User: The target is a DUF503 domain-containing protein from Bacillales: MIIGTMTCHCRVPASTSLKDKRRVIKSVITRIKNRYNVSIAEVDMQDHQQLATIGMGVVANTKKQVERELNFALKVLDGEHELEVLSVDHWVG

The starting binder is a nanobody: QVQLVESGGALVQPGGSLRLSCAASGFTLSDYGTRWYRQAPGKEREWVAGMNHNGDRLSYEDSVKGRFTISRDDARNTVYLQMNSLKPEDTAVYYCNVLTVLNYWGQGTQVTVSS

This is the structural model for those sequences.
Amino acid sequence: MIIGTMTCHCRVPASTSLKDKRRVIKSVITRIKNRYNVSIAEVDMQDHQQLATIGMGVVANTKKQVERELNFALKVLDGEHELEVLSVDHWVG
Amino acid sequence: QVQLVESGGALVQPGGSLRLSCAASGFTLSDYGTRWYRQAPGKEREWVAGMNHNGDRLSYEDSVKGRFTISRDDARNTVYLQMNSLKPEDTAVYYCNVLTVLNYWGQGTQVTVSS
Repeated sequence: MIIGTMTCHCRVPASTSLKDKRRVIKSVITRIKNRYNVSIAEVDMQDHQQLATIGMGVVANTKKQVERELNFALKVLDGEHELEVLSVDHWVG
Repeated sequence: QVQLVESGGALVQPGGSLRLSCAASGFTLSDYGTRWYRQAPGKEREWVAGMNHNGDRLSYEDSVKGRFTISRDDARNTVYLQMNSLKPEDTAVYYCNVLTVLNYWGQGTQVTVSS
């Protein structure tokens, strides 16, 4: 059993309210949940108007599968016009 | 073997210009979102500029917007940071990286802006 996680440090640069930021974050999380077998949530900065920390987790039988699923999810984040991924931290065990 | 090599750092006067290069090997740079970071002595590494994986969206940290430009040459598998109107506060080691599950950091390239 292989477990992998990724923490994505993001901003919503055009956000003018918590409601505005949360709309963007909820939309992208829902899109990832609908397409990929990942556990995903906002895990920090929930009360920040522009910043968000998104955590993702995958369980699979190979390291390659874990890395593939996390990379697919990361590409959805990177492709979202309203969201800027500033940096990522990851662990695979 | 995956590798990122930053170059182009130098000592320049305030108001000067530099172009940094980041050459990638072992993978195709245009498959990933790319980011430039910098780290001043005694400080944490901070994000400076980014290009998404499609190459159609560029973004900049507020203090460098209008002065720095990120670009990519797919034929050379290289990303660039053009830095204009340099200020002493831009002094740092500059790093490039890609948004992926694998963390690869080069040794960076030193930029020093001093009179």

Where do they meet?

Reply: The site spans a target helix carrying E67, N71, L74, K75 and D78, a loop around H81, and a strand from E84 to H90, along with M6 and R11. Numbering is sequential along each chain, including the nanobody. All structures and binding outcomes here are predictions from modeled interfaces, not measurements.

User: Each round alters the working design, the best binder so far. Would you estimate that G33R/G50H/N103D strengthens, weakens or preserves binding?

Reply: Weakens it greatly, by this estimate. Binder G33 in CDR1 grazes target D78, while G50 in CDR2 and N103 in CDR3 make no lasting contact. The variant has no reliable placement, perhaps because the glycine positions lack room for large side chains.

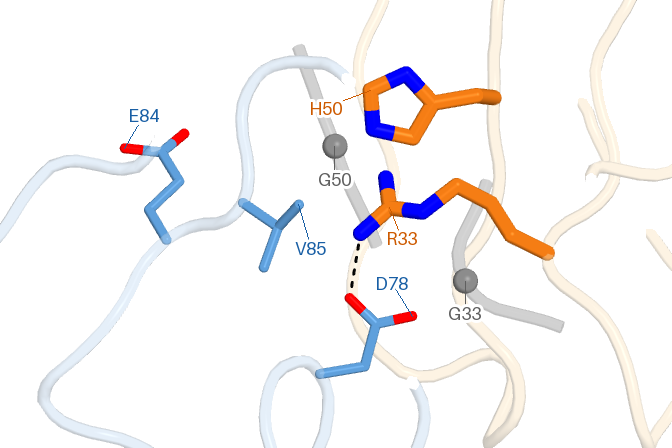
G33R/G50H near target D78, E84 and V85, with old side chains gray, new ones orange and target residues blue. Only one of the repeated predictions is pictured each time, with dashes for its possible hydrogen bonds; only those that persist from model to model count as bonds in the text.

User: What's the predicted effect of L99F/N103D on binding?

Reply: Strongly negative. Binder L99 in CDR3 rests on a hydrophobic patch of target L74, V85 and V88. Phenylalanine may fit it poorly, but no dependable complex emerges, and N103D could also be responsible.

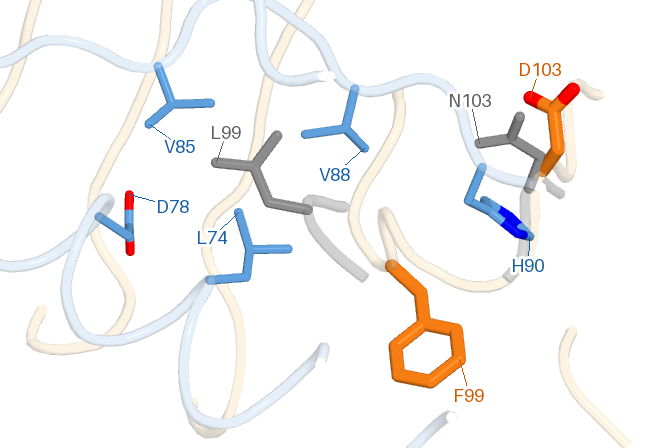
L99F/N103D laid onto the earlier pose, with target L74, V85 and V88.

User: Does N52R/S59R make this a weaker binder in the model?

Reply: Yes, much weaker. In CDR2, N52 brushes target D78 and S59 hydrogen-bonds to target E84. Arginines might seem suited to those acids, yet the variant finds no convincing pose, so opposite charge is apparently not enough.

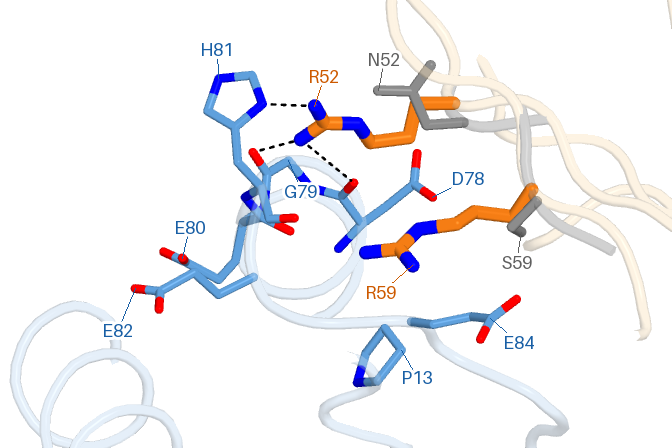
N52R/S59R near target D78, H81 and E84.

User: What's your estimate for H53S/T100D?

Reply: Predicted binding weakens sharply. Binder H53 in CDR2 lies against target K75 and D78 and hydrogen-bonds to D78, while T100 in CDR3 skims target M6, N71, L74 and V88. The new placement is uncertain. Losing the ring or putting charge near hydrophobic residues could each be costly.

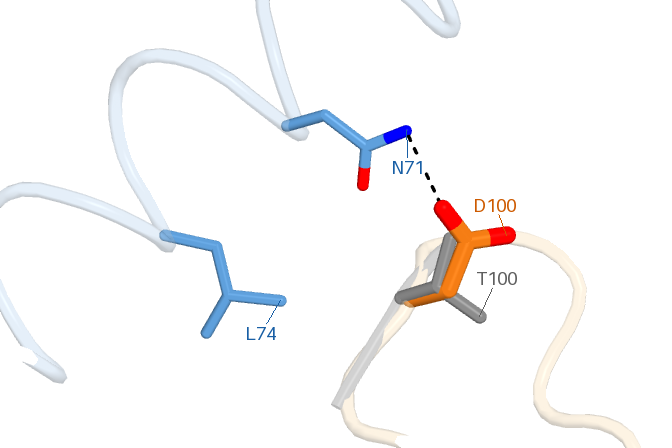
T100D beside target N71 and L74.

User: And the expected effect of D31N/R57F/L99A?

Reply: Very negative, with no trustworthy pose. In the working design, the backbone of CDR1's D31 hydrogen-bonds to target K75, and CDR2's R57 to the backbone of target H81 and L83. Alanine would leave much of L99's patch uncovered, though the three effects cannot be separated.

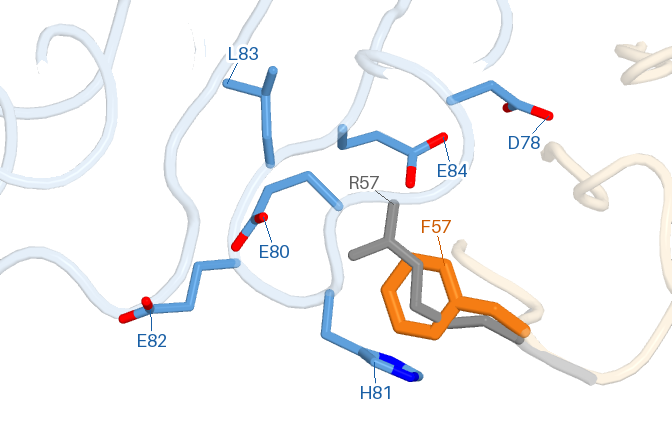
R57F laid onto the earlier pose, near target H81, L83 and E84.

User: Is R57S/T100I predicted to make the binder weaker?

Reply: Yes, weaker. Serine loses R57's hydrogen bonds and only grazes target H81, while I100 touches the target as lightly as threonine does. Binder D56 gains a hydrogen bond to H81, apparently too little to compensate.

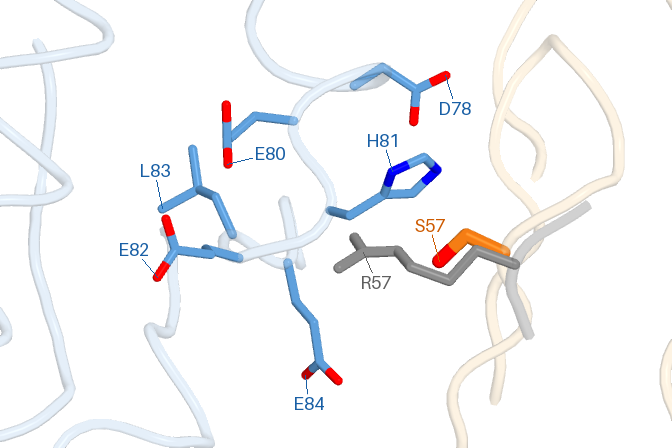
R57S near target H81, L83 and E84.

User: Would you expect H53N/L99F/V101L to strengthen, weaken or preserve binding?

Reply: Weaken it greatly, by this estimate. Besides H53 and L99, this changes CDR3's V101, which nestles against target M6, E67, L70 and N71 and hydrogen-bonds to H90 through its backbone. Three well-packed residues change together, and no credible complex remains.

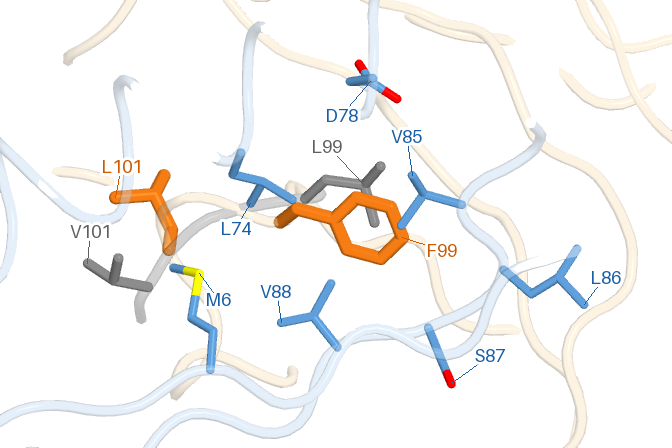
L99F/V101L with target M6, L74, V85 and V88.

User: What's the modeled effect of H53K/L99I?

Reply: Strongly negative, and the pose is unresolved. Lysine could pair with target D78, but it lacks a flat ring and brings positive charge near target K75. Isoleucine branches closer to the backbone than leucine, which may spoil the fit at 99.

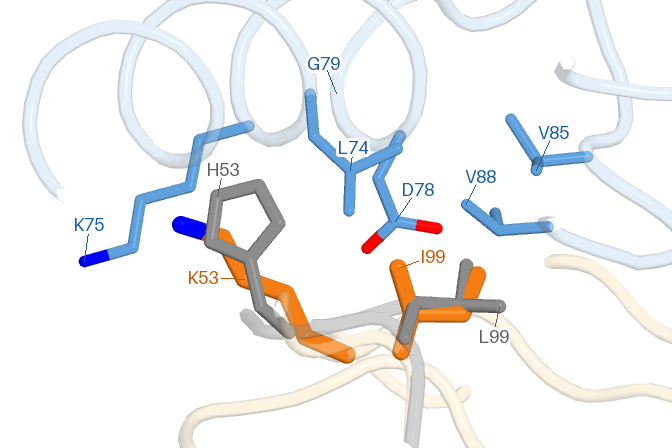
H53K/L99I with target L74, K75, D78 and V88.

User: Does Y32R/V101L weaken predicted binding?

Reply: Yes. CDR1's Y32 brushes target N71, whereas R32 makes no stable contact. L101 loses all of valine's contacts, suggesting that it fits this spot poorly. Binder D31 trades its backbone hydrogen bond to target K75 for a salt bridge.

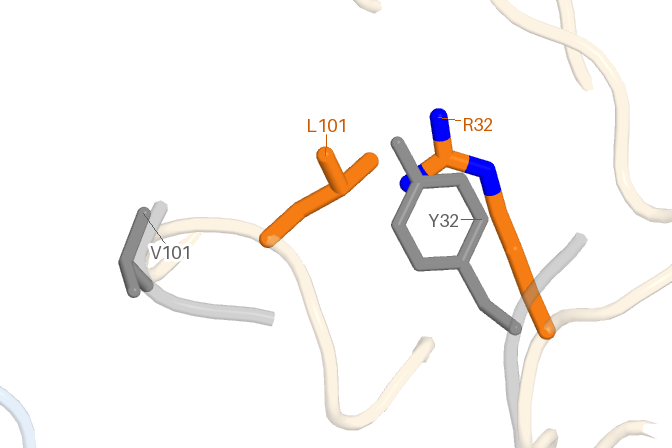
Y32R/V101L with the old binder laid onto the new pose and no target residue close enough to draw.

User: What's your best estimate for N52W/L99D?

Reply: Binding is predicted to weaken greatly, with no reliable placement. Aspartate would put a charge on the hydrophobic patch, near the like charge of target D78. Tryptophan may also crowd position 52, where asparagine only just meets D78.

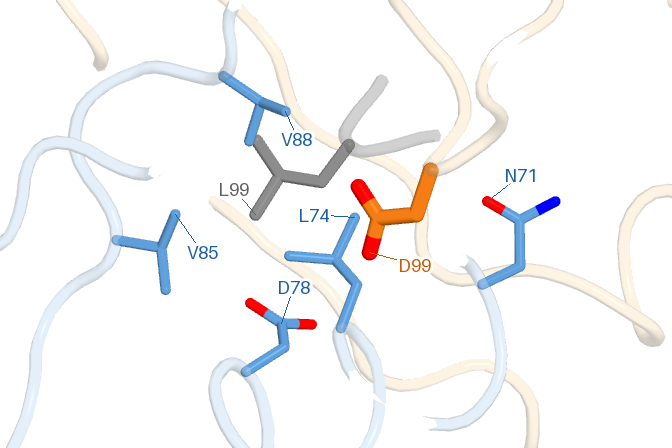
L99D with target L74, D78, V85 and V88.

User: What effect is H53K/N103G predicted to have?

Reply: Negative. K53 keeps none of histidine's hold on target K75 and D78, and position 103 stays out of contact. Binder D31 also loses its hydrogen bond to K75, and binder K65 comes near the like charge of target R11. The lost ring seems the likeliest cause.

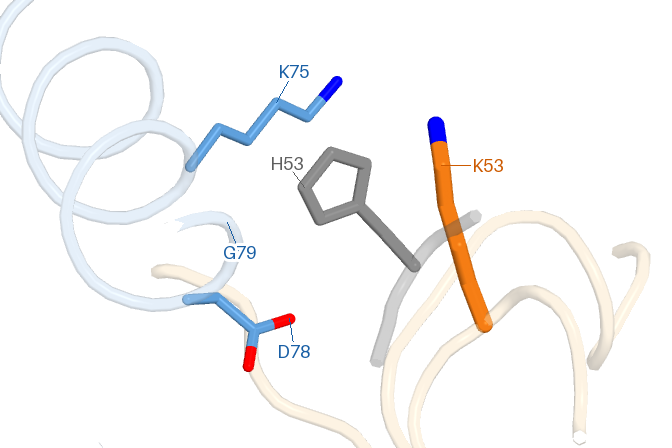
H53K near target K75, D78 and G79.

User: Does Y32F/G33L make it a weaker binder in the model?

Reply: Yes, far weaker, with no settled pose. The original residues only skim target N71 and D78, so lost contacts explain little. As with G33R, a side chain at 33 may not fit.

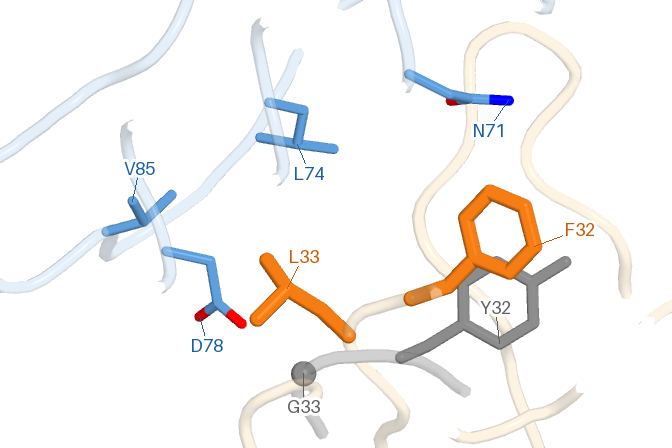
Y32F/G33L near target N71, L74 and D78.

User: By your estimate, does Y32S/L99V strengthen, weaken or preserve binding?

Reply: Weakens it greatly, by this estimate, leaving the pose uncertain. Valine is hydrophobic but may be too short to span target L74, V85 and V88. Serine also removes the ring that brushes target N71. The starting sequence is still the working design.

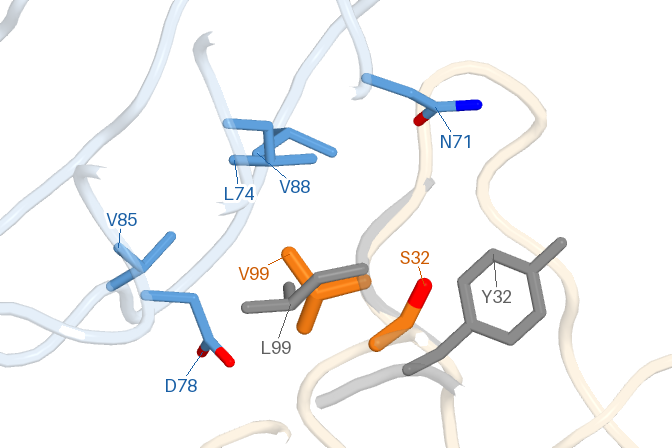
Y32S/L99V with target N71, L74, V85 and V88.

User: What's the predicted effect of H53Y/N54L?

Reply: Positive. Y53 loses histidine's side-chain hydrogen bond to target D78 but keeps the backbone one, and its packing extends from K75 and D78 to G79. The larger ring plausibly covers the helix end better. CDR2 position 54 has no lasting contact either way, though an indirect contribution is possible. Both substitutions enter the working design.

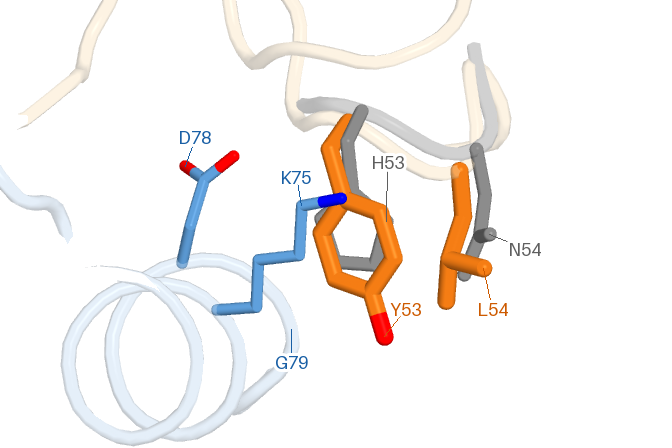
H53Y/N54L near target K75, D78 and G79.

User: Is Y53F/R57Y/V101I expected to weaken binding?

Reply: No, predicted binding is about unchanged. F53 keeps target K75 and D78 but loses G79. Y57 gives up arginine's bonds to the target backbone, lies against H81 and E84, and hydrogen-bonds to E84, while binder D56 bonds to H81. I101 retains only packing on target E67 and H90. Gains and losses may cancel, and the working design stays as it is.

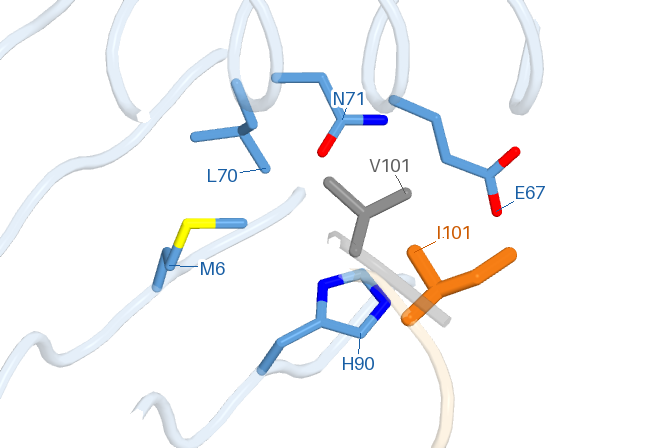
V101I with target M6, E67, L70, N71 and H90.

User: How would you estimate binding changes with R57F/S59F/T100Y?

Reply: It strengthens, by this estimate. F57 exchanges arginine's hydrogen bonds for packing against target H81 and E84, F59 reaches beyond E84 to target L86, and Y100 turns a glancing touch into firm contact with target N71. Binder D56 gains a hydrogen bond to H81, while V101 loses its own to H90. Broader packing probably accounts for the gain, though no single ring can be credited. All three carry forward, so R57F is tolerable here despite its earlier showing with D31N/L99A.

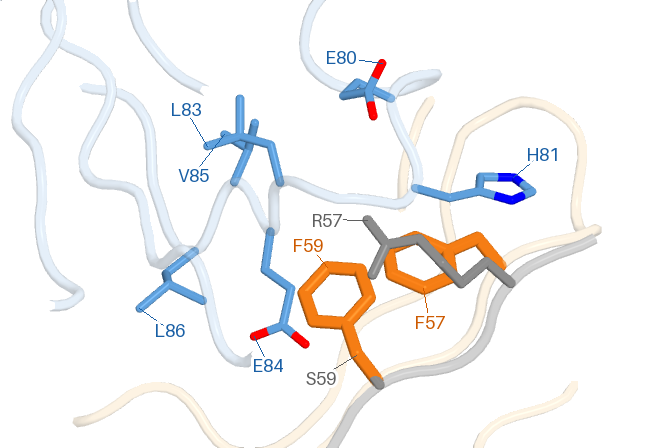
R57F/S59F near target H81, E84 and L86.

User: What's the modeled effect of F57M/L102Y?

Reply: Positive. In CDR3, L102 only brushes target H90, whereas Y102 lies against H90 and E67 and hydrogen-bonds to E67. M57 keeps target H81 but lets go of E84, and binder D56 now also presses against H81. Tyrosine's ring and hydroxyl are the likelier source of the gain, though neither substitution is tested alone. Both join the working design.

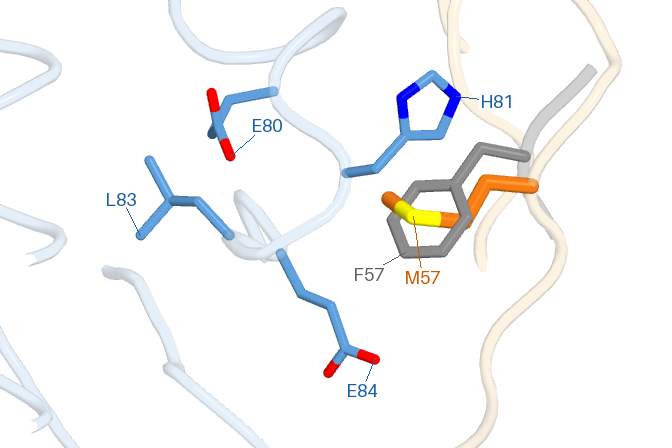
F57M near target H81, L83 and E84.

User: Which design is best overall?

Reply: The one carrying H53Y/N54L/R57M/S59F/T100Y/L102Y, which is predicted to bind far better than the start, with a confidently modeled interface: QVQLVESGGALVQPGGSLRLSCAASGFTLSDYGTRWYRQAPGKEREWVAGMNYLGDMLFYEDSVKGRFTISRDDARNTVYLQMNSLKPEDTAVYYCNVLYVYNYWGQGTQVTVSS

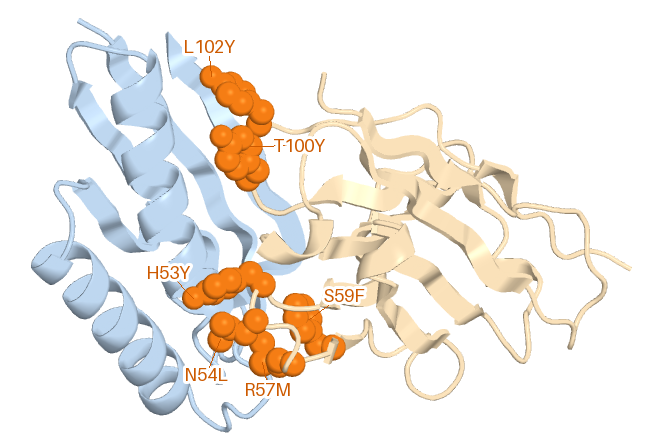
The whole final complex, with the target pale blue, the binder pale orange and side chains that differ from the start as orange spheres.

User: What does this target want from a binder?

Reply: The predictions favor keeping the original core. Binder R35 forms a salt bridge with target D78, and R35 and Y37 hydrogen-bond to the target strand's backbone at V85 and L86. W47, Y60 and D62 engage target R11. None of these is varied, so their importance is inferred from contacts. Leucine appears best at 99, on target L74, V85 and V88: every variant replacing it fares far worse, though always with other substitutions present. Valine at 101 makes fuller contact than leucine or isoleucine.

Around that core, the predictions favor broad packing: an aromatic ring at 53 over the helix end, methionine or an aromatic at 57 against target H81, phenylalanine at 59 over E84 and L86, tyrosine at 100 on N71, and tyrosine at 102 between E67 and H90. They disfavor combinations with bulk at 33 or 52, small polar residues or lysine at 53, aspartate in CDR3, or arginines added beside the target's acids.